The target is a response regulator from Polyangium aurulentum, or possibly a single domain of it.

Target sequence: MGRAIEAGTVLIIDDDPEFGARAVRVLERAGIATRYHRGPFGSLVAVREAGCEVVLLDVNMPRLDGSVLLRMIHGTFGAGKIRVLLCSDMAADRLTQLAARLGAQGAVPKEIIADDRCHELREAIGFD

The starting design is a helical minibinder of 75 residues: MEELMKLMDFIMEVLESGSKKGTLSLKHAKDMLEFLEEGLTFTIEEDRGDELKEARDKFRSAIKKVKKEIKKLEQ

Predicted complex (target, then binder):
Amino acid sequence: MGRAIEAGTVLIIDDDPEFGARAVRVLERAGIATRYHRGPFGSLVAVREAGCEVVLLDVNMPRLDGSVLLRMIHGTFGAGKIRVLLCSDMAADRLTQLAARLGAQGAVPKEIIADDRCHELREAIGFD
Amino acid sequence: MEELMKLMDFIMEVLESGSKKGTLSLKHAKDMLEFLEEGLTFTIEEDRGDELKEARDKFRSAIKKVKKEIKKLEQ
């Protein structure tokens, strides 16, 4: 408890495979071991199989309300074991407010990933 | 389709383990029900030519089981 994410494994859950591929590339350049899962319904199995400690959860997936998936992840695996960070292209202030309302551990605007802003990305995910 | 079947197998594993050990909370069961109901809706709305029937049947079965567990927990 209290130690930084040592495996460095982040799981990205997002409906857009082109964004997913880019996000993996960007996070790995930032020194963060990353996996991608397309879409919402297989993601619980993906969390289990990845052994991840952080999930970047797209809140704009059309087939499942992200709040429902967030609660399932926390109930199934434990909010103390899996940190869920919301990921979206909405304005950063709105995303942060949404994360607080839904009980997510934080937020990562897609802009930070899209612009390859490694320092900000590491801060948002909790790697310094 | 394979992805949905793996999901349903995992959900049933979680439900059965939690029920047997008495560790399934009412909150988690209600969240699970909501998740399953959204999954069922997906299998109805996205189905063309009944391709998702097996997944849909599994969602219905899991929903019945979770509702039974919720009733037990609310006693």

The site on the target includes a loop carrying Phe41 and Gly42, the helix that follows from Ser43, a loop from Arg63 to Asp65, and a helix bearing Val68, Arg71, Met72 and Thr76. The binder faces it with its first two helices. All structures and outcomes here come from computational prediction, not from measurement.

Each mutant is made from the best design so far, called the reference, and compared with it. A mutation is carried forward only if the mutant ranks higher.

Problem: Binder Glu38, in helix 2, rests against target Leu64 and Val68 and hydrogen-bonds to the backbone of Asp65, close to that residue's negative charge. What does E38Q do?

Solution: The mutant ranks higher and becomes the reference. Gln38 keeps the hydrogen bond and the Leu64 contact, though not the one with Val68. The neutral amide probably helps by preserving the bond without repelling Asp65.

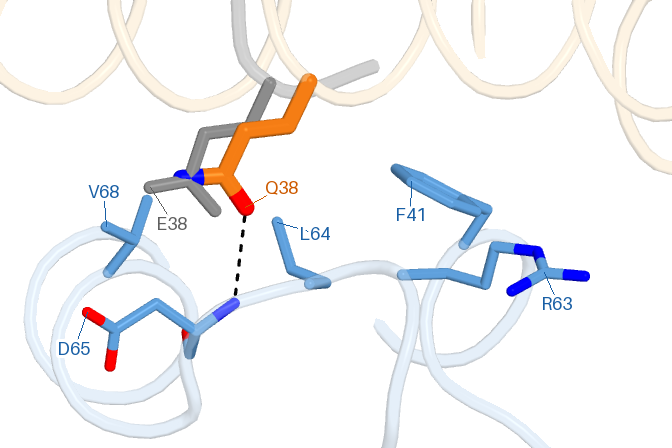
E38Q, with the old side chain gray, the new one orange, and target Phe41, Arg63, Leu64, Asp65 and Val68 blue. Dashes in these pictures mark polar contacts in a single prediction; the discussion ignores those that don't recur across predictions.

Problem: Binder Glu45, further along helix 2, has no steady contact with the target. How does the charge reversal E45R fare?

Solution: It underperforms in silico, so Glu45 stays. Arg45 finds no lasting partner either, and the contacts do not explain the drop.

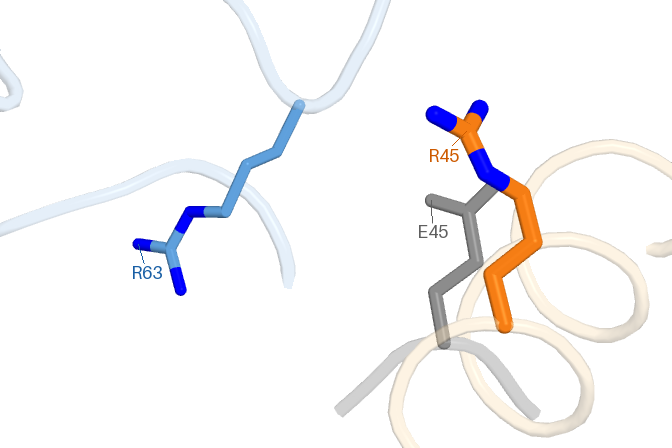
E45R, shown with target Arg63.

Problem: In binder helix 1, Glu3 hydrogen-bonds to target His37 and lies against Gly42. What follows from E3L?

Solution: The result is a poorer predicted binder. Leu3 still meets Gly42, and binder Lys6 gains contact with target Val45, but a hydrocarbon side chain cannot hydrogen-bond to His37. That loss is the likely cost in this reference.

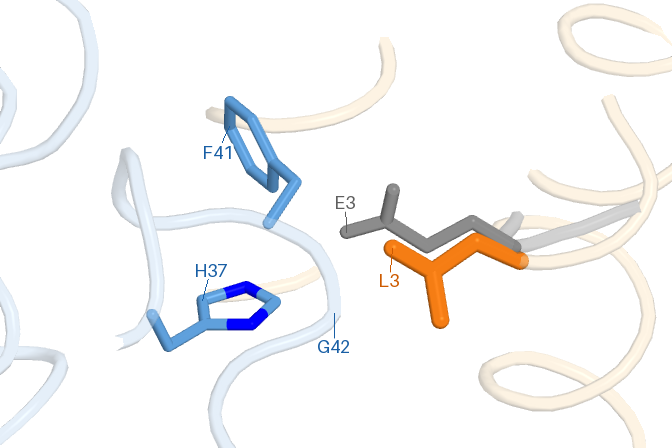
E3L beside target His37, Phe41 and Gly42.

Problem: Binder Leu7, in helix 1, makes a hydrophobic contact with target Leu44. What happens with L7D?

Solution: This mutant outperforms the reference in silico and replaces it, so Asp7 is carried forward with Gln38. Asp7 hydrogen-bonds to the backbone of target Gly42, Ser43, Leu44 and Val45 while nestling against Gly42 and Leu44. Binder Glu3 gains a backbone-to-backbone hydrogen bond with Gly42, and binder Ile11 now reaches target Leu44 and Met72.

The first turn of a helix exposes backbone NH groups that lack partners within the helix. A target helix begins here, and the short carboxylate probably caps it.

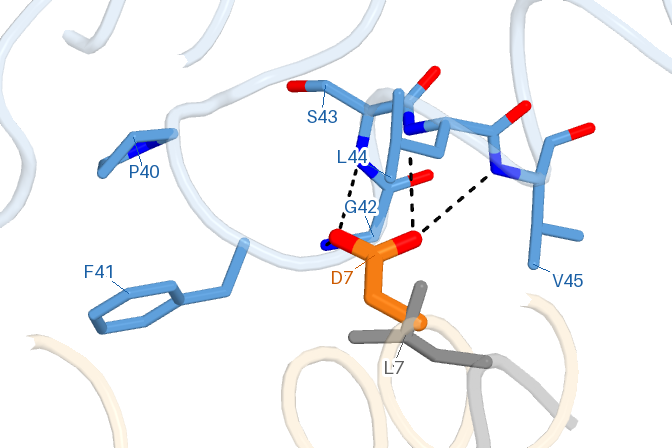
L7D with the target segment from Pro40 to Val45.

Problem: Binder Phe35, in helix 2, sits among target Leu44, Leu64, Val68 and Met72. Where does F35E rank?

Solution: It ranks lower, and Phe35 is retained. Glu35 only grazes target Val68, Leu69 and Met72. A charged, flexible side chain is probably a poor substitute for a ring covering this hydrophobic patch.

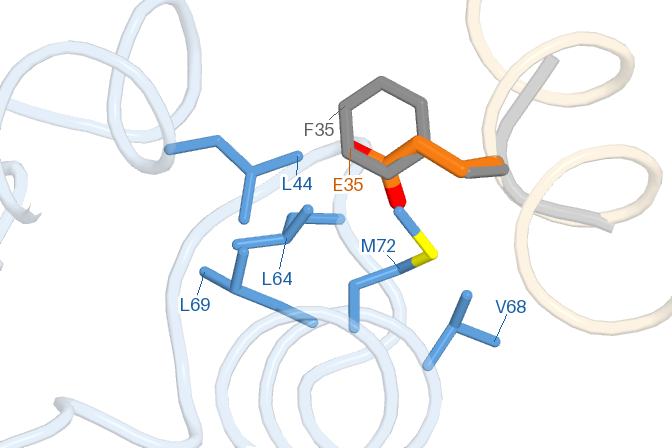
F35E amid target Leu44, Leu64, Val68, Leu69 and Met72.

Problem: Ala55 lies in binder helix 3 and makes no consistent target contact. What is the effect of A55E?

Solution: The ranking hardly moves, and the reference stands. Glu55 is also away from the target, which probably explains why the added charge matters little.

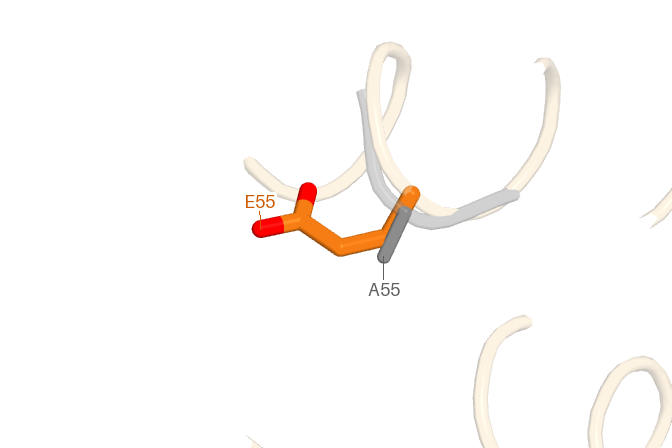
A55E, with no target residue near enough to draw.

Problem: Binder Asp31, in helix 2, forms a salt bridge with target Arg71 and presses against both Arg71 and Met72. How does D31M compare?

Solution: It is a far poorer predicted binder and is discarded. Met31 touches the same residues but cannot form the salt bridge. Close approaches between like charges also disappear, from binder Lys27 to target Arg71 and from binder Glu34 to target Asp65, yet this does not compensate. The charge pairing at position 31 appears to matter more than packing alone.

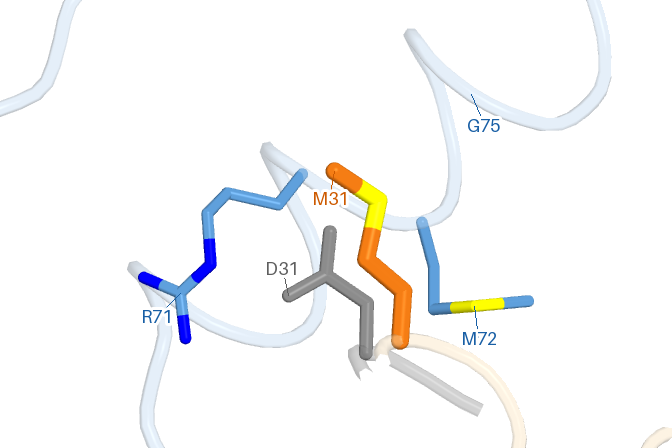
D31M next to target Arg71, Met72 and Gly75.

Problem: Binder Asp7 hydrogen-bonds to the target backbone from Gly42 through Val45. What does D7Y bring?

Solution: The mutant ranks far lower, so Asp7 remains. Tyr7 lies against target Phe41, Gly42 and Leu44 without those hydrogen bonds. Binder Glu3 loses its contacts with Phe41 and Gly42, and binder Ile11 parts from Leu44. With both leucine and tyrosine trailing aspartate, this spot seems to favor a compact hydrogen-bond acceptor, and the bulky ring may also push its neighbors off the target.

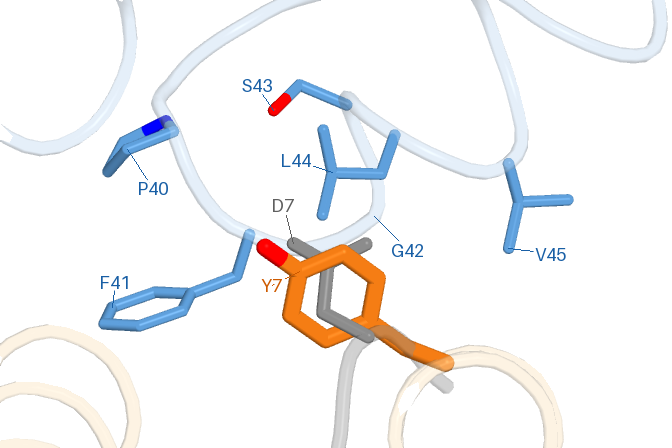
D7Y alongside target residues Pro40 through Val45.

Problem: Binder Ser17, in helix 1, has no regular partner on the target. Does S17E change the ranking?

Solution: Not appreciably, and the mutation is left behind. Glu17 gains no steady contact, so its charge presumably has little to act on.

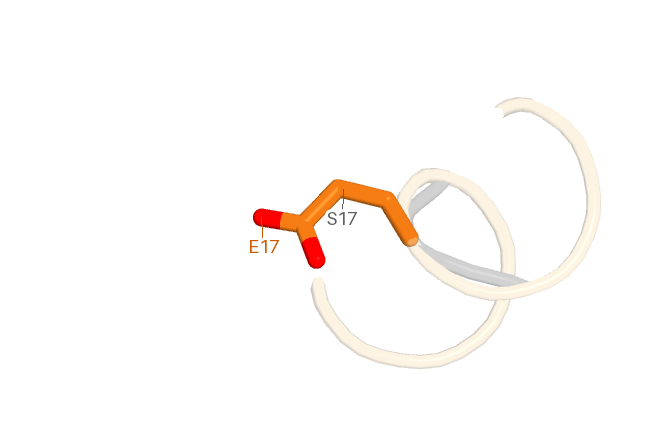
S17E, with no target residue within drawing range.

Problem: Binder Phe35 covers target Leu44, Leu64, Val68 and Met72. How does F35T, which introduces a small uncharged residue, perform?

Solution: It underperforms in silico by a wide margin and is dropped. Thr35 reaches only Met72, and binder Gln38 loses its hydrogen bond to the target Asp65 backbone. The like-charge approaches of binder Lys27 and Glu34 vanish too. Since glutamate and threonine both fall short, losing the large hydrophobic surface is a likelier common cause than charge.

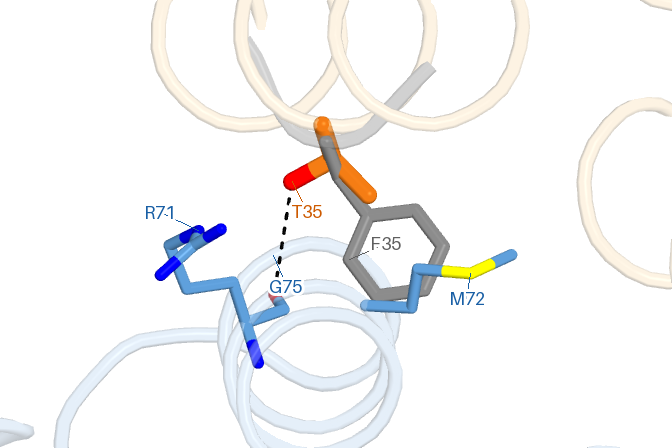
F35T, with the old binder laid onto the new pose and target Arg71, Met72 and Gly75 drawn.

Problem: Binder Glu45 still lacks a steady target contact in the reference that now contains Asp7. What does E45R do in this setting?

Solution: This time it ranks about level, and Glu45 is kept. Arg45 just brushes target Arg63. The contacts give no clear reason why the same mutation ranks lower in the earlier background.

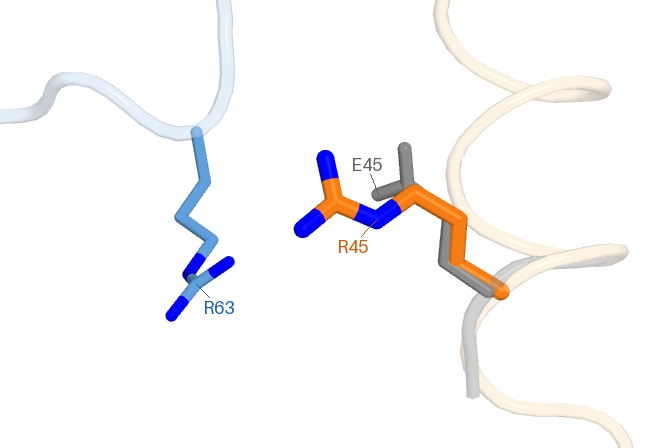
E45R in the Asp7 background, with target Arg63.

Problem: Binder Asp9 belongs to helix 1 but does not consistently touch the target. What comes of D9E?

Solution: Predicted binding is essentially unchanged, as is the reference. Glu9 carries the same charge on a longer side chain and still makes no stable contact.

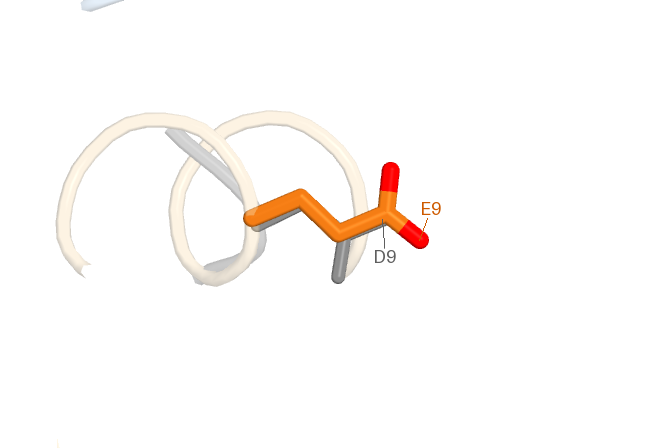
D9E, with no target residue close enough to appear.

Problem: Binder Met8, next to Asp7, has no persistent target contact. How does M8L turn out?

Solution: The two designs perform alike in silico, so Met8 stays. Leu8 does not engage the target either, and one hydrophobic residue probably serves as well as the other.

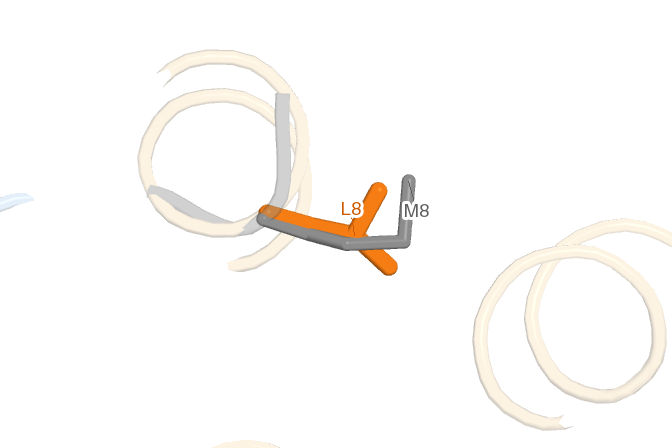
M8L, too far from the target for any of its residues to be drawn.

Problem: Binder Phe42, in helix 2, leans on target Phe41 and Arg63. What does adding a hydroxyl through F42Y do?

Solution: The mutant is a comparable predicted binder and is not adopted. Tyr42 keeps both contacts, suggesting that the ring does the work and the hydroxyl adds little.

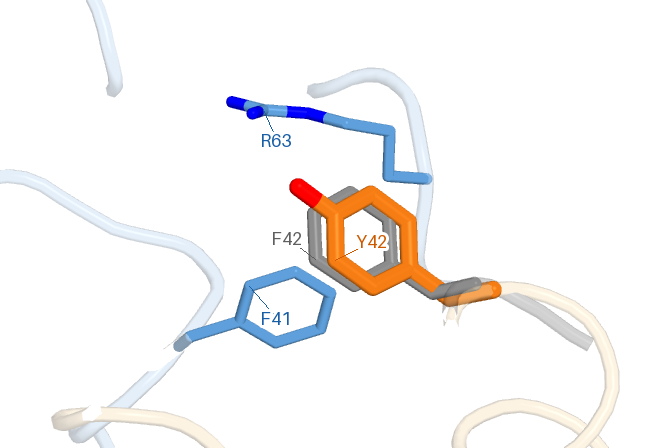
F42Y with target Phe41 and Arg63.

Problem: Binder Val14, in helix 1, only skims target Thr76. Where does V14L place?

Solution: It roughly ties with the reference, which keeps Val14. The longer Leu14 does settle against Thr76, but this extra packing apparently contributes too little to shift the ranking.

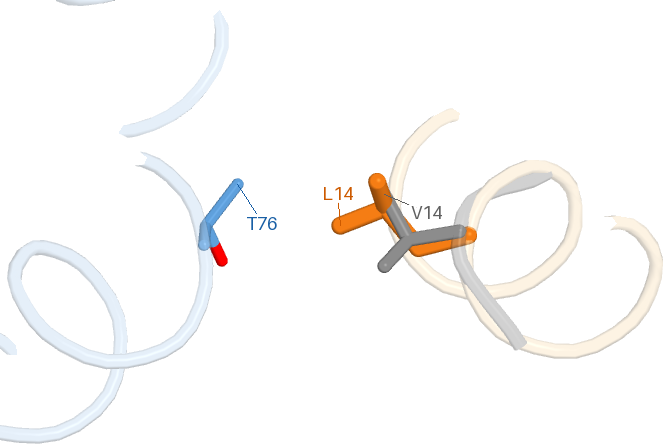
V14L near target Thr76.

Problem: Binder Glu3 now touches target Phe41 and shares a backbone-to-backbone hydrogen bond with Gly42. What is the outcome of E3K?

Solution: The rank stays about the same, and Glu3 is retained. Lys3 keeps the Phe41 contact but loses the Gly42 bond. The side-chain bond to target His37 is already absent from this reference, which may be why E3K is tolerated while the earlier E3L is not.

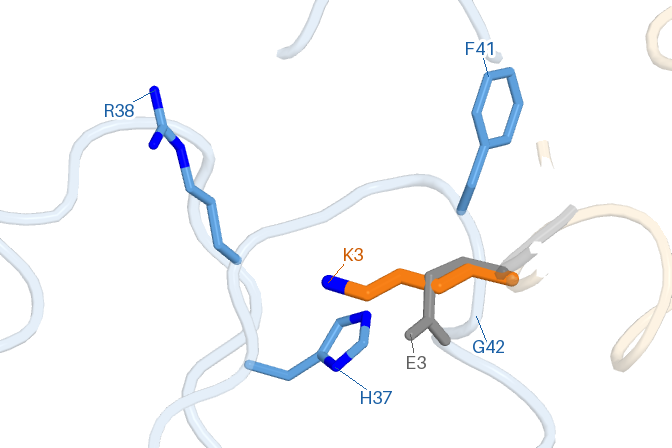
E3K with target His37, Arg38, Phe41 and Gly42.

The best design overall is L7D/E38Q, which ranks far higher than the starting design and has a confidently predicted interface.

Final sequence: MEELMKDMDFIMEVLESGSKKGTLSLKHAKDMLEFLEQGLTFTIEEDRGDELKEARDKFRSAIKKVKKEIKKLEQ

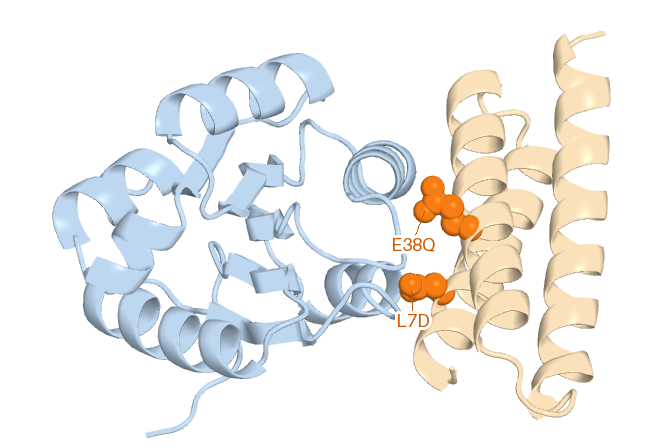
The final complex, with the target pale blue, the binder pale orange and the side chains of L7D/E38Q as orange spheres.

Against this target, the predictions favor hydrophobic packing combined with precisely placed polar groups. Binder position 7 does best with aspartate, whose small carboxylate meets the target backbone from Gly42 to Val45. Position 35 calls for a large hydrophobic side chain such as phenylalanine over target Leu44, Leu64, Val68 and Met72. Position 31 favors an acid paired with target Arg71, and position 38 a neutral amide that bonds to the backbone of target Asp65. Either phenylalanine or tyrosine suits position 42.

Other modelled contacts are untested by mutation. Binder Phe10 lies against target Leu44, Val45, Arg48, Thr76 and Phe77, binder His28 hydrogen-bonds to target Gly75 and Thr76, and binder Glu34 pairs with target Arg71.

The predictions argue against hydrophobic or bulky residues at binder position 7, small or charged ones at 35, giving up the salt bridge at 31, and a negative charge at 38. Glu3 seems worth keeping wherever it bonds to target His37. None of the mutations at positions with little or no target contact brings a predicted gain.